Nanobody edits against an SCP domain-containing protein from Actinomycetes

The starting design is a nanobody (VHH) that rests on its target, an SCP domain-containing protein, mainly through CDR2 and CDR3, with help from CDR1 and the framework. All structures and binding effects here come from computation rather than experiment. Residues are numbered sequentially along each chain, not by an antibody scheme.

Target sequence: MTNAERAAAGCAPLAVDDRLVAAAQLHSEDMAANDYMDHTSLDGRSPWDRAKAQGYPNPGAENVAKGYRTAEDVVRAWMDSPGHRANILSCDLREIGVGHADGAWTQLFGWG

Starting nanobody sequence: QVQLQESGGGLVQPGGSLRLSCAASGTTVSENLMGWYRQAPGKERELVASIMADGLANYAESVEGRFTISRDNVKNTLYLQMNSLKPEDTAMYYCRDIVKGSWGQGTQVTVSS

Modelled complex:
């Protein structure tokens, strides 16, 4: 879904990076387990801190959401939000990791 | 058409501070991923700081703790506060609308004793 939206806007496709996936998945699990939605973890860590903790050096942007059952639904919702859409359509981003836990979604992007 | 105009550069001694401004038109700073880049002579242009629409900022390790990116949504202006400047910060600094790929013309920052 995300690469389809980027292709329509003329951006190169994002490549999945396992380190970004790990960071995104852990954050989605934290948001679901503790019933919150925020870029900042309850322990104060930023998305950038989470990515670097997994060994990814150049994190670039992040989208978060709660209350969506499918990836298709969450991407559609992000594309309807100007700030979230802007992250998805930033063509210089190169890599992506997506996490999901119990309706909590994290989409973490990197420069490569 | 997006227009970005940087200002606030200059000559400063090591340890000094400067505040760069980027006045934007044709784009809404608060809705886009915005960034400051720099290019030193003989080097490639590098990302220094970025700010997401929701206000979350990210920094290159070389400037973290010294530089602060911010914006004024009423004036549609992006800022870079640069503290504790070092000679290696000497570069042309560019504002960028990362979503639209637009660049400003740049403002020179020179850090020299």
């Amino acid at each position: 879904m995300t690469n389809a939206e980027r292709a329509a806007a003329g951006c190169a496709p994002l490549a999945v990076d396992d380190r970004l996936v790990a960071a995104a998945q852990l954050h989605s699990e934290d948001m679901a387990a503790n019933d919150y939605m925020d870029h900042t973890s309850l322990d104060g860590r930023s998305p950038w801190d989470r990515a670097k903790a997994q060994g990814y050096p150049n994190p670039g942007a992040e989208n978060v959401a709660k209350g969506y059952r499918t990836a298709e639904d969450v991407v559609r919702a992000w594309m309807d939000s100007p700030g979230h859409r802007a992250n998805i359509l930033s063509c210089d981003l190169r890599e992506i990791g997506v996490g999901h836990a119990d309706g909590a979604w994290t989409q973490l992007f990197g420069w490569g | 058409q997006v227009q970005l105009q940087e200002s606030g550069g200059g000559l400063v001694q090591p340890g000094g501070s400067l505040r760069l401004s980027c006045a934007a038109s044709g784009t809404t700073v608060s809705e886009n991923l915005m960034g400051w880049y720099r290019q030193a002579p003989g080097k490639e242009r590098e990302l220094v700081a970025s700010i997401m629409a929701d206000g979350l900022a990210n920094y290159a390790e070389s400037v973290e703790g010294r530089f602060t990116i911010s914006r004024d949504n009423v004036k549609n202006t992006l800022y870079l506060q640069m503290n504790s400047l070092k000679p290696e910060d000497t570069a042309m600094y560019y504002c960028r609308d990362i979503v639209k790929g637009s660049w400003g013309q740049g403002t020179q920052v020179t850090v020299s004793s």

In CDR2, M52 lies against target H39, A61 and E62, A53 against target G83, and L56 against target H39, P47 and W48. D54 hydrogen bonds to target H39, and the backbone of A57 to target W48. N58 leans on that tryptophan and hydrogen bonds to the backbone of target P59. In CDR3, R96 forms a salt bridge with target D92, and V99 meets target A86. I98 joins L33 of CDR1 and framework L47 around target W111, while E31 of CDR1 touches target P82.

Each step edits the working design, the best one so far. Edits always refer to the nanobody.

Step 1, N58F in CDR2, is predicted to weaken binding. Phenylalanine cannot make asparagine's hydrogen bond to the backbone of target P59, which may be the cause. The model finds no reliable placement for this variant, so its new contacts are unknown.

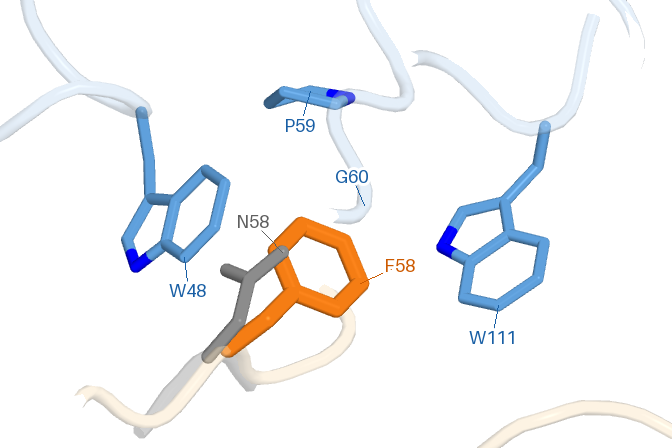
N58F beside target W48, P59, G60 and W111, with the old side chain gray, the new one orange and target residues blue. The close-ups each come from a single predicted structure, whose polar contacts are dashed; the description keeps to bonds found in a majority of the models.

Step 2 combines A57I+R96H, and predicted binding is reduced. I57 keeps the backbone hydrogen bond to target W48, but histidine, shorter than arginine and mostly uncharged, only grazes target D92. L33 also loses target W111, and M52 loses target H39. The broken salt bridge is a plausible cause, though either edit could contribute.

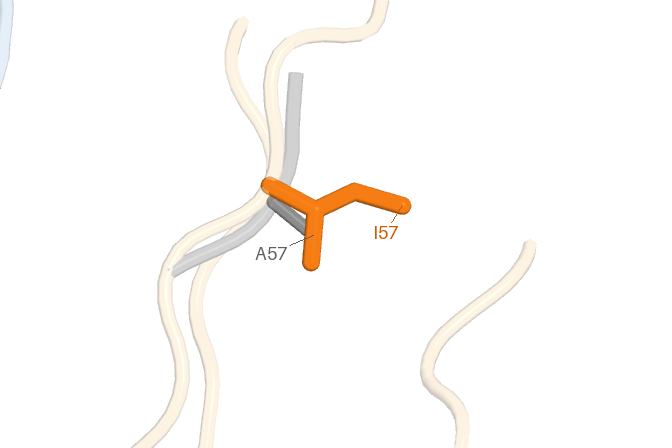
A57I, with no target residue near enough to draw.

In step 3, N32S+A57P outperforms the starting design in silico. The contacts do not show why. Position 32 in CDR1 brushes target A86 before and after, P57 keeps the backbone hydrogen bond to target W48, and L33 loses target W111. Proline might hold CDR2 in a useful shape, but neither edit is tested alone. Both enter the working design.

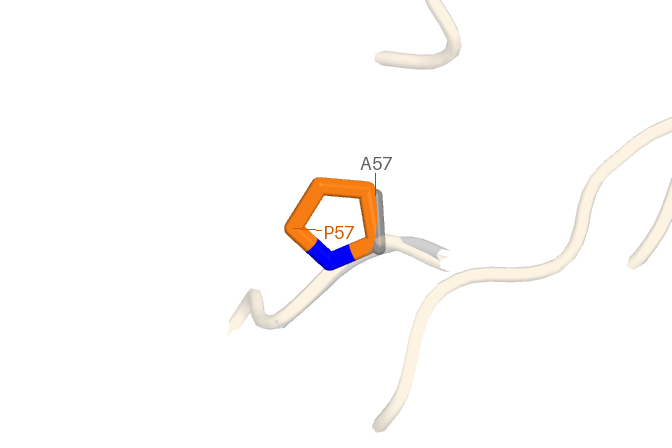
A57P, shown without target residues because none is close enough.

Step 4 tries D54G+I98T and leaves predicted binding about unchanged. Glycine gives up the hydrogen bond to target H39. T98 leaves target W111, hydrogen bonds to target S90, makes a backbone-to-backbone bond with target C91 and rests against target D92. Elsewhere, L33 regains target W111, nanobody Y37 hydrogen bonds to target D92, and V99 reaches target S90. Gains and losses may cancel, and neither edit is kept.

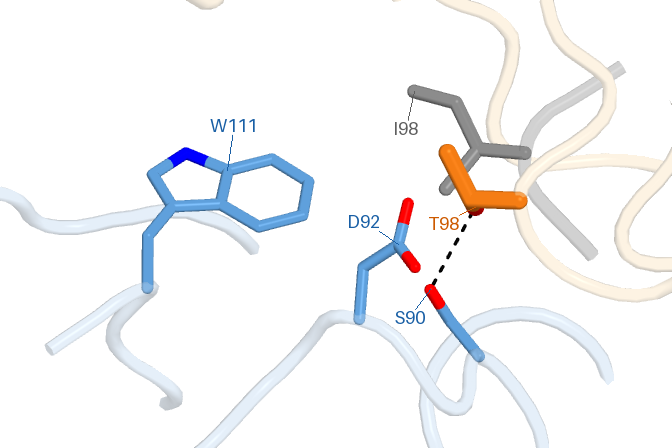
I98T with target S90, D92 and W111.

With P57Y in step 5, the nanobody is less likely to bind, by the model. The backbone hydrogen bond to target W48 survives, but M52 loses target H39. The tyrosine ring adds no contact, so the cost may come from a shift in CDR2 once a bulky residue replaces the rigid proline.

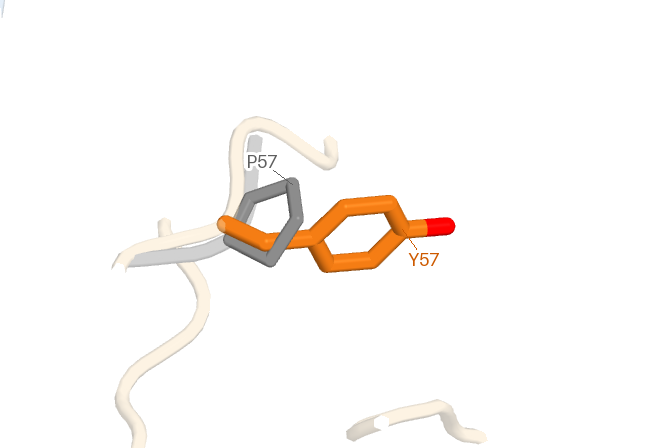
P57Y, where no target residue lies close enough to appear.

Step 6, V99T in CDR3, is predicted to strengthen binding. Valine lies against target A86 and L89 in the working design. Threonine keeps both contacts and adds hydrogen bonds to target S90 and the backbone of target A86, while L33 returns to target W111. Swapping a methyl for a hydroxyl may suit this partly polar spot by making it less hydrophobic without adding bulk. V99T joins the working design.

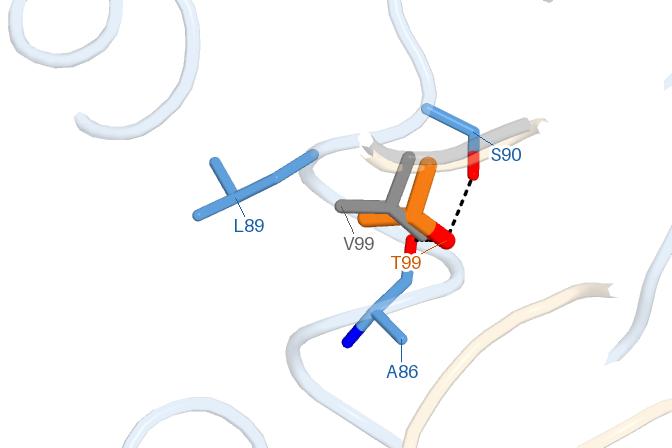
V99T among target A86, L89 and S90.

Step 7 makes T99A, which is predicted to be tolerated, with about the same result as threonine. Alanine touches only target A86, giving up target L89 and both hydrogen bonds. L33 loses target W111, and M52 gains target W48. Threonine's hydrogen bonds therefore look dispensable, and a small side chain without much hydrophobic bulk may be what matters. T99 stays.

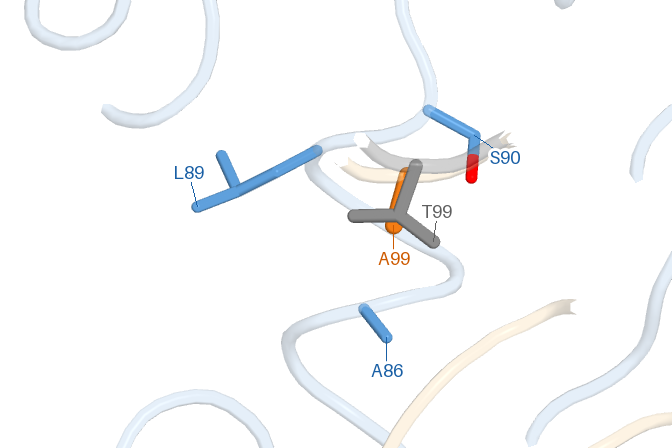
T99A next to target A86, L89 and S90.

In step 8, N58F+R96K underperforms in silico. Lysine preserves the salt bridge with target D92. F58 still lies against target W48 but lacks the hydrogen bond to target P59, and T99 loses target L89. Since N58F alone fares poorly in step 1, it is the likelier cause, although lysine's own effect is unknown.

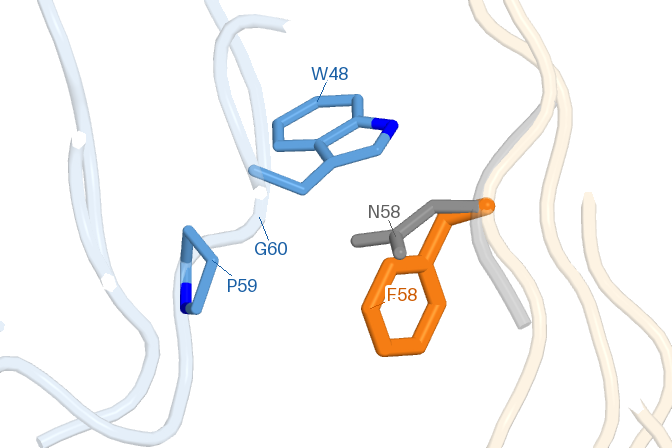
N58F alongside target W48, P59 and G60.

Step 9 pairs I98L+T99I in CDR3, and predicted binding is sharply reduced. L98 keeps the contact with target W111, though L33 loses it. I99 retains only target A86, without target L89 or either hydrogen bond. Because alanine sheds the same contacts at little cost, isoleucine's bulk or the altered shape at position 98 is a likelier explanation.

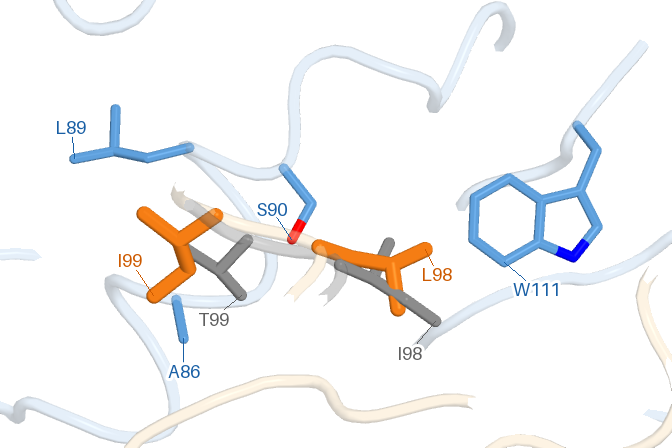
T99I and I98L with target A86, L89, S90 and W111.

Step 10, N58T, is predicted to be very damaging. Threonine stays against target W48, but the hydrogen bond to the backbone of target P59 disappears. Its hydroxyl sits closer to the main chain than asparagine's amide and probably cannot reach, so polarity alone seems insufficient here.

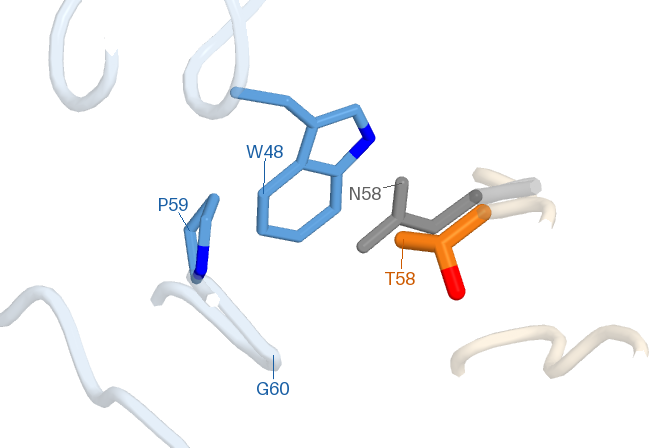
N58T near target W48, P59 and G60.

After D54E+T99I in step 11, the nanobody is much less likely to bind, by the model. The edits lengthen the side chain that bonds to target H39 and remove the hydroxyl that bonds to target A86 and S90. No dependable pose emerges, so new contacts cannot be read. T99I is shared with step 9, which casts suspicion on it without isolating it.

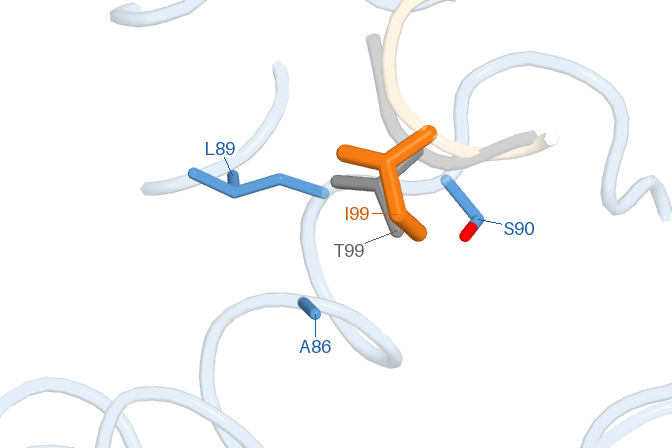
T99I beside target A86, L89 and S90.

Step 12 introduces M52A in CDR2 and is predicted to weaken binding. Methionine spans target H39, A61 and E62, whereas alanine reaches none of them and only skims target N87. The long, flexible side chain probably fills a space that a methyl group leaves empty.

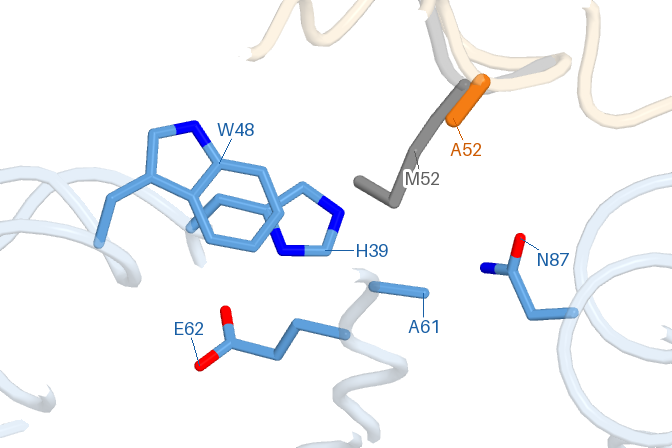
M52A with target H39, W48, A61, E62 and N87.

For N58D in step 13, predicted binding is reduced. Aspartate has nearly the shape of asparagine and keeps the contact with target W48, but loses the hydrogen bond to target P59. Proline's backbone offers only a carbonyl acceptor, and a charged carboxylate has no hydrogen to donate. Together with phenylalanine and threonine, this points to a need for a well-placed donor.

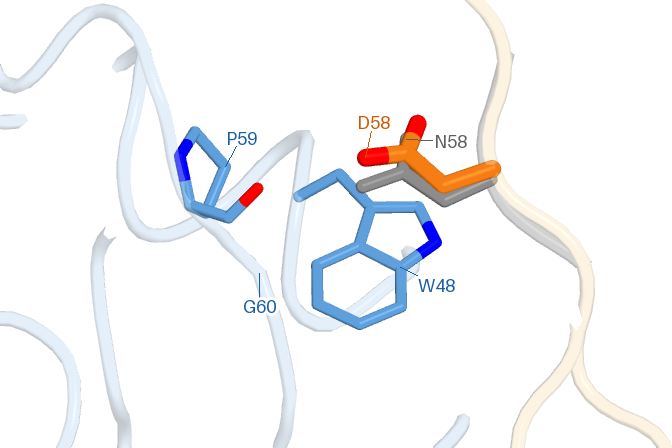
N58D facing target W48, P59 and G60.

Step 14, E31L in CDR1, leaves predicted binding essentially unchanged. Leucine rests on target P82 as glutamate does, and M52 gains target W48. This contact appears indifferent to charge, and the working design keeps E31.

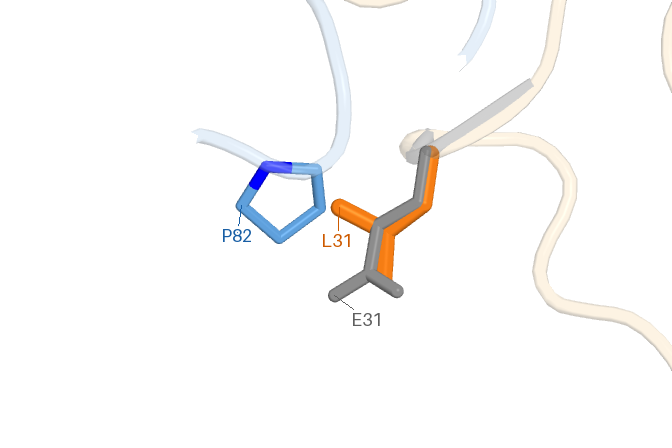
E31L next to target P82.

Step 15 tests P57I+T99E, a pair predicted to be damaging. I57 holds the backbone hydrogen bond to target W48. E99 lies against target A86 and L89 but makes neither of threonine's hydrogen bonds. L33 loses target W111, and M52 loses target H39 and E62. Either edit could be responsible, although M52 also leaves H39 in steps 2 and 5, when position 57 is likewise bulky.

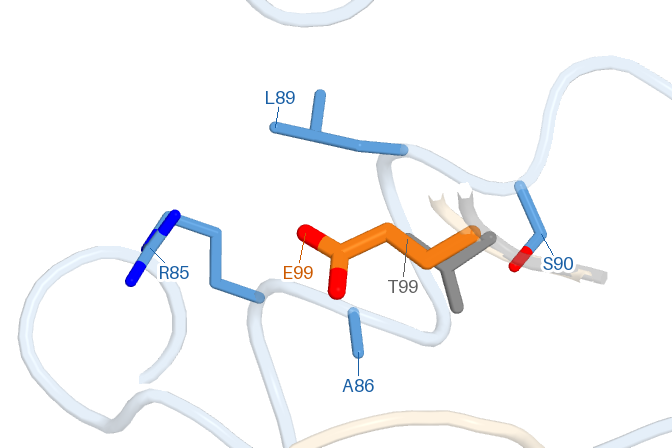
T99E with target R85, A86, L89 and S90.

In step 16, L33Q+A53Y underperforms in silico by a wide margin. Q33 stays on target W111 and adds a hydrogen bond to the backbone of target G60. Where alanine touches only target G83, Y53 also meets target H84 and N87 and hydrogen bonds to target H39 and H84. M52 gains target W48, while T99 loses target L89. The richer contacts do not explain the result. Crowding by tyrosine or the cost of burying glutamine could, but the edits are not separated.

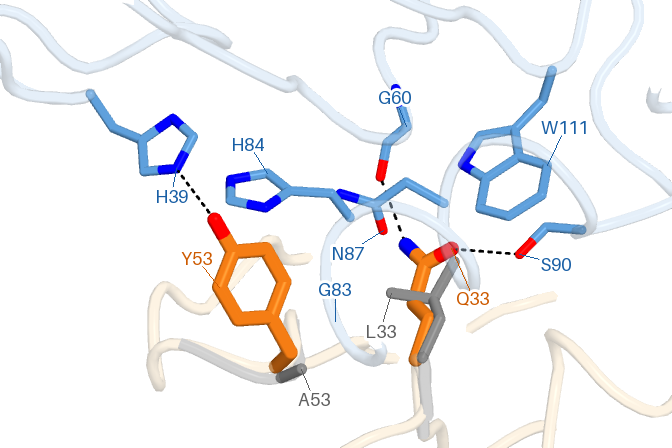
L33Q and A53Y among target H39, G60, G83, H84, N87, S90 and W111.

Step 17, R96G in CDR3, is predicted to weaken binding. Glycine has no lasting contact with the target, so the salt bridge to target D92 is gone, and a new contact between M52 and target W48 does not compensate. This single edit supports a role for the charge pair, though glycine may also loosen the loop.

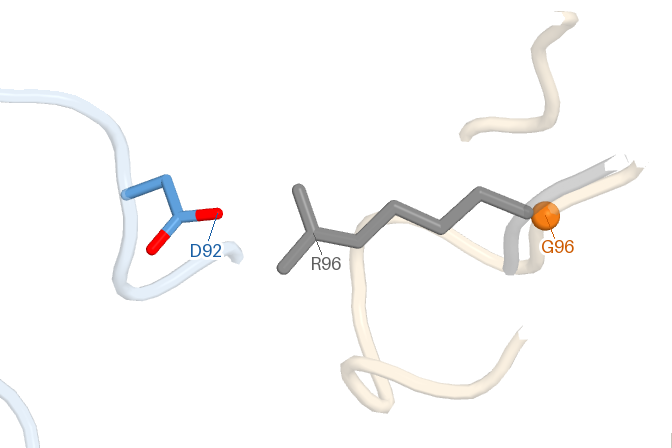
R96G beside target D92.

The best design overall comes from step 6 and carries N32S+A57P+V99T. Its predicted binding is greatly improved over the start, and the model has moderate confidence in its interface.

Final nanobody sequence: QVQLQESGGGLVQPGGSLRLSCAASGTTVSESLMGWYRQAPGKERELVASIMADGLPNYAESVEGRFTISRDNVKNTLYLQMNSLKPEDTAMYYCRDITKGSWGQGTQVTVSS

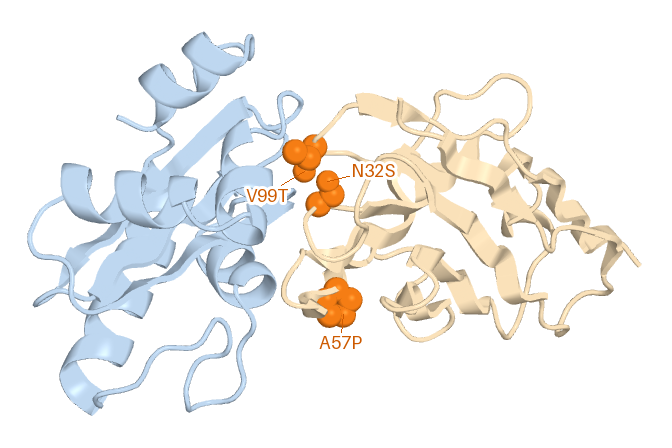
The whole final complex, with the target pale blue, the nanobody pale orange and side chains that differ from the start as orange spheres.

Against this target, the predictions favor a CDR2 that fits the surface around target H39, W48 and P59. Nanobody position 58 is best as asparagine, whose amide reaches the backbone of target P59, and phenylalanine, threonine and aspartate all do worse. Position 52 favors methionine's reach across target H39, A61 and E62 over alanine. Position 57 bonds to target W48 through its backbone and does best as proline, alongside S32.

In CDR3, the predictions favor a positive side chain at 96 opposite target D92, with arginine the supported choice, and a small one at 99, threonine or alanine, against target A86. The best design also keeps hydrophobic L33, L47 and I98 around target W111, and L56 against target P47 and W48, though none is tested alone. Position 31 accepts glutamate or leucine. Bulk at 57 is best avoided, and on the weaker evidence of paired edits, so are isoleucine or glutamate at 99 and the combination L33Q+A53Y. Extra contacts alone do not ensure better predicted binding.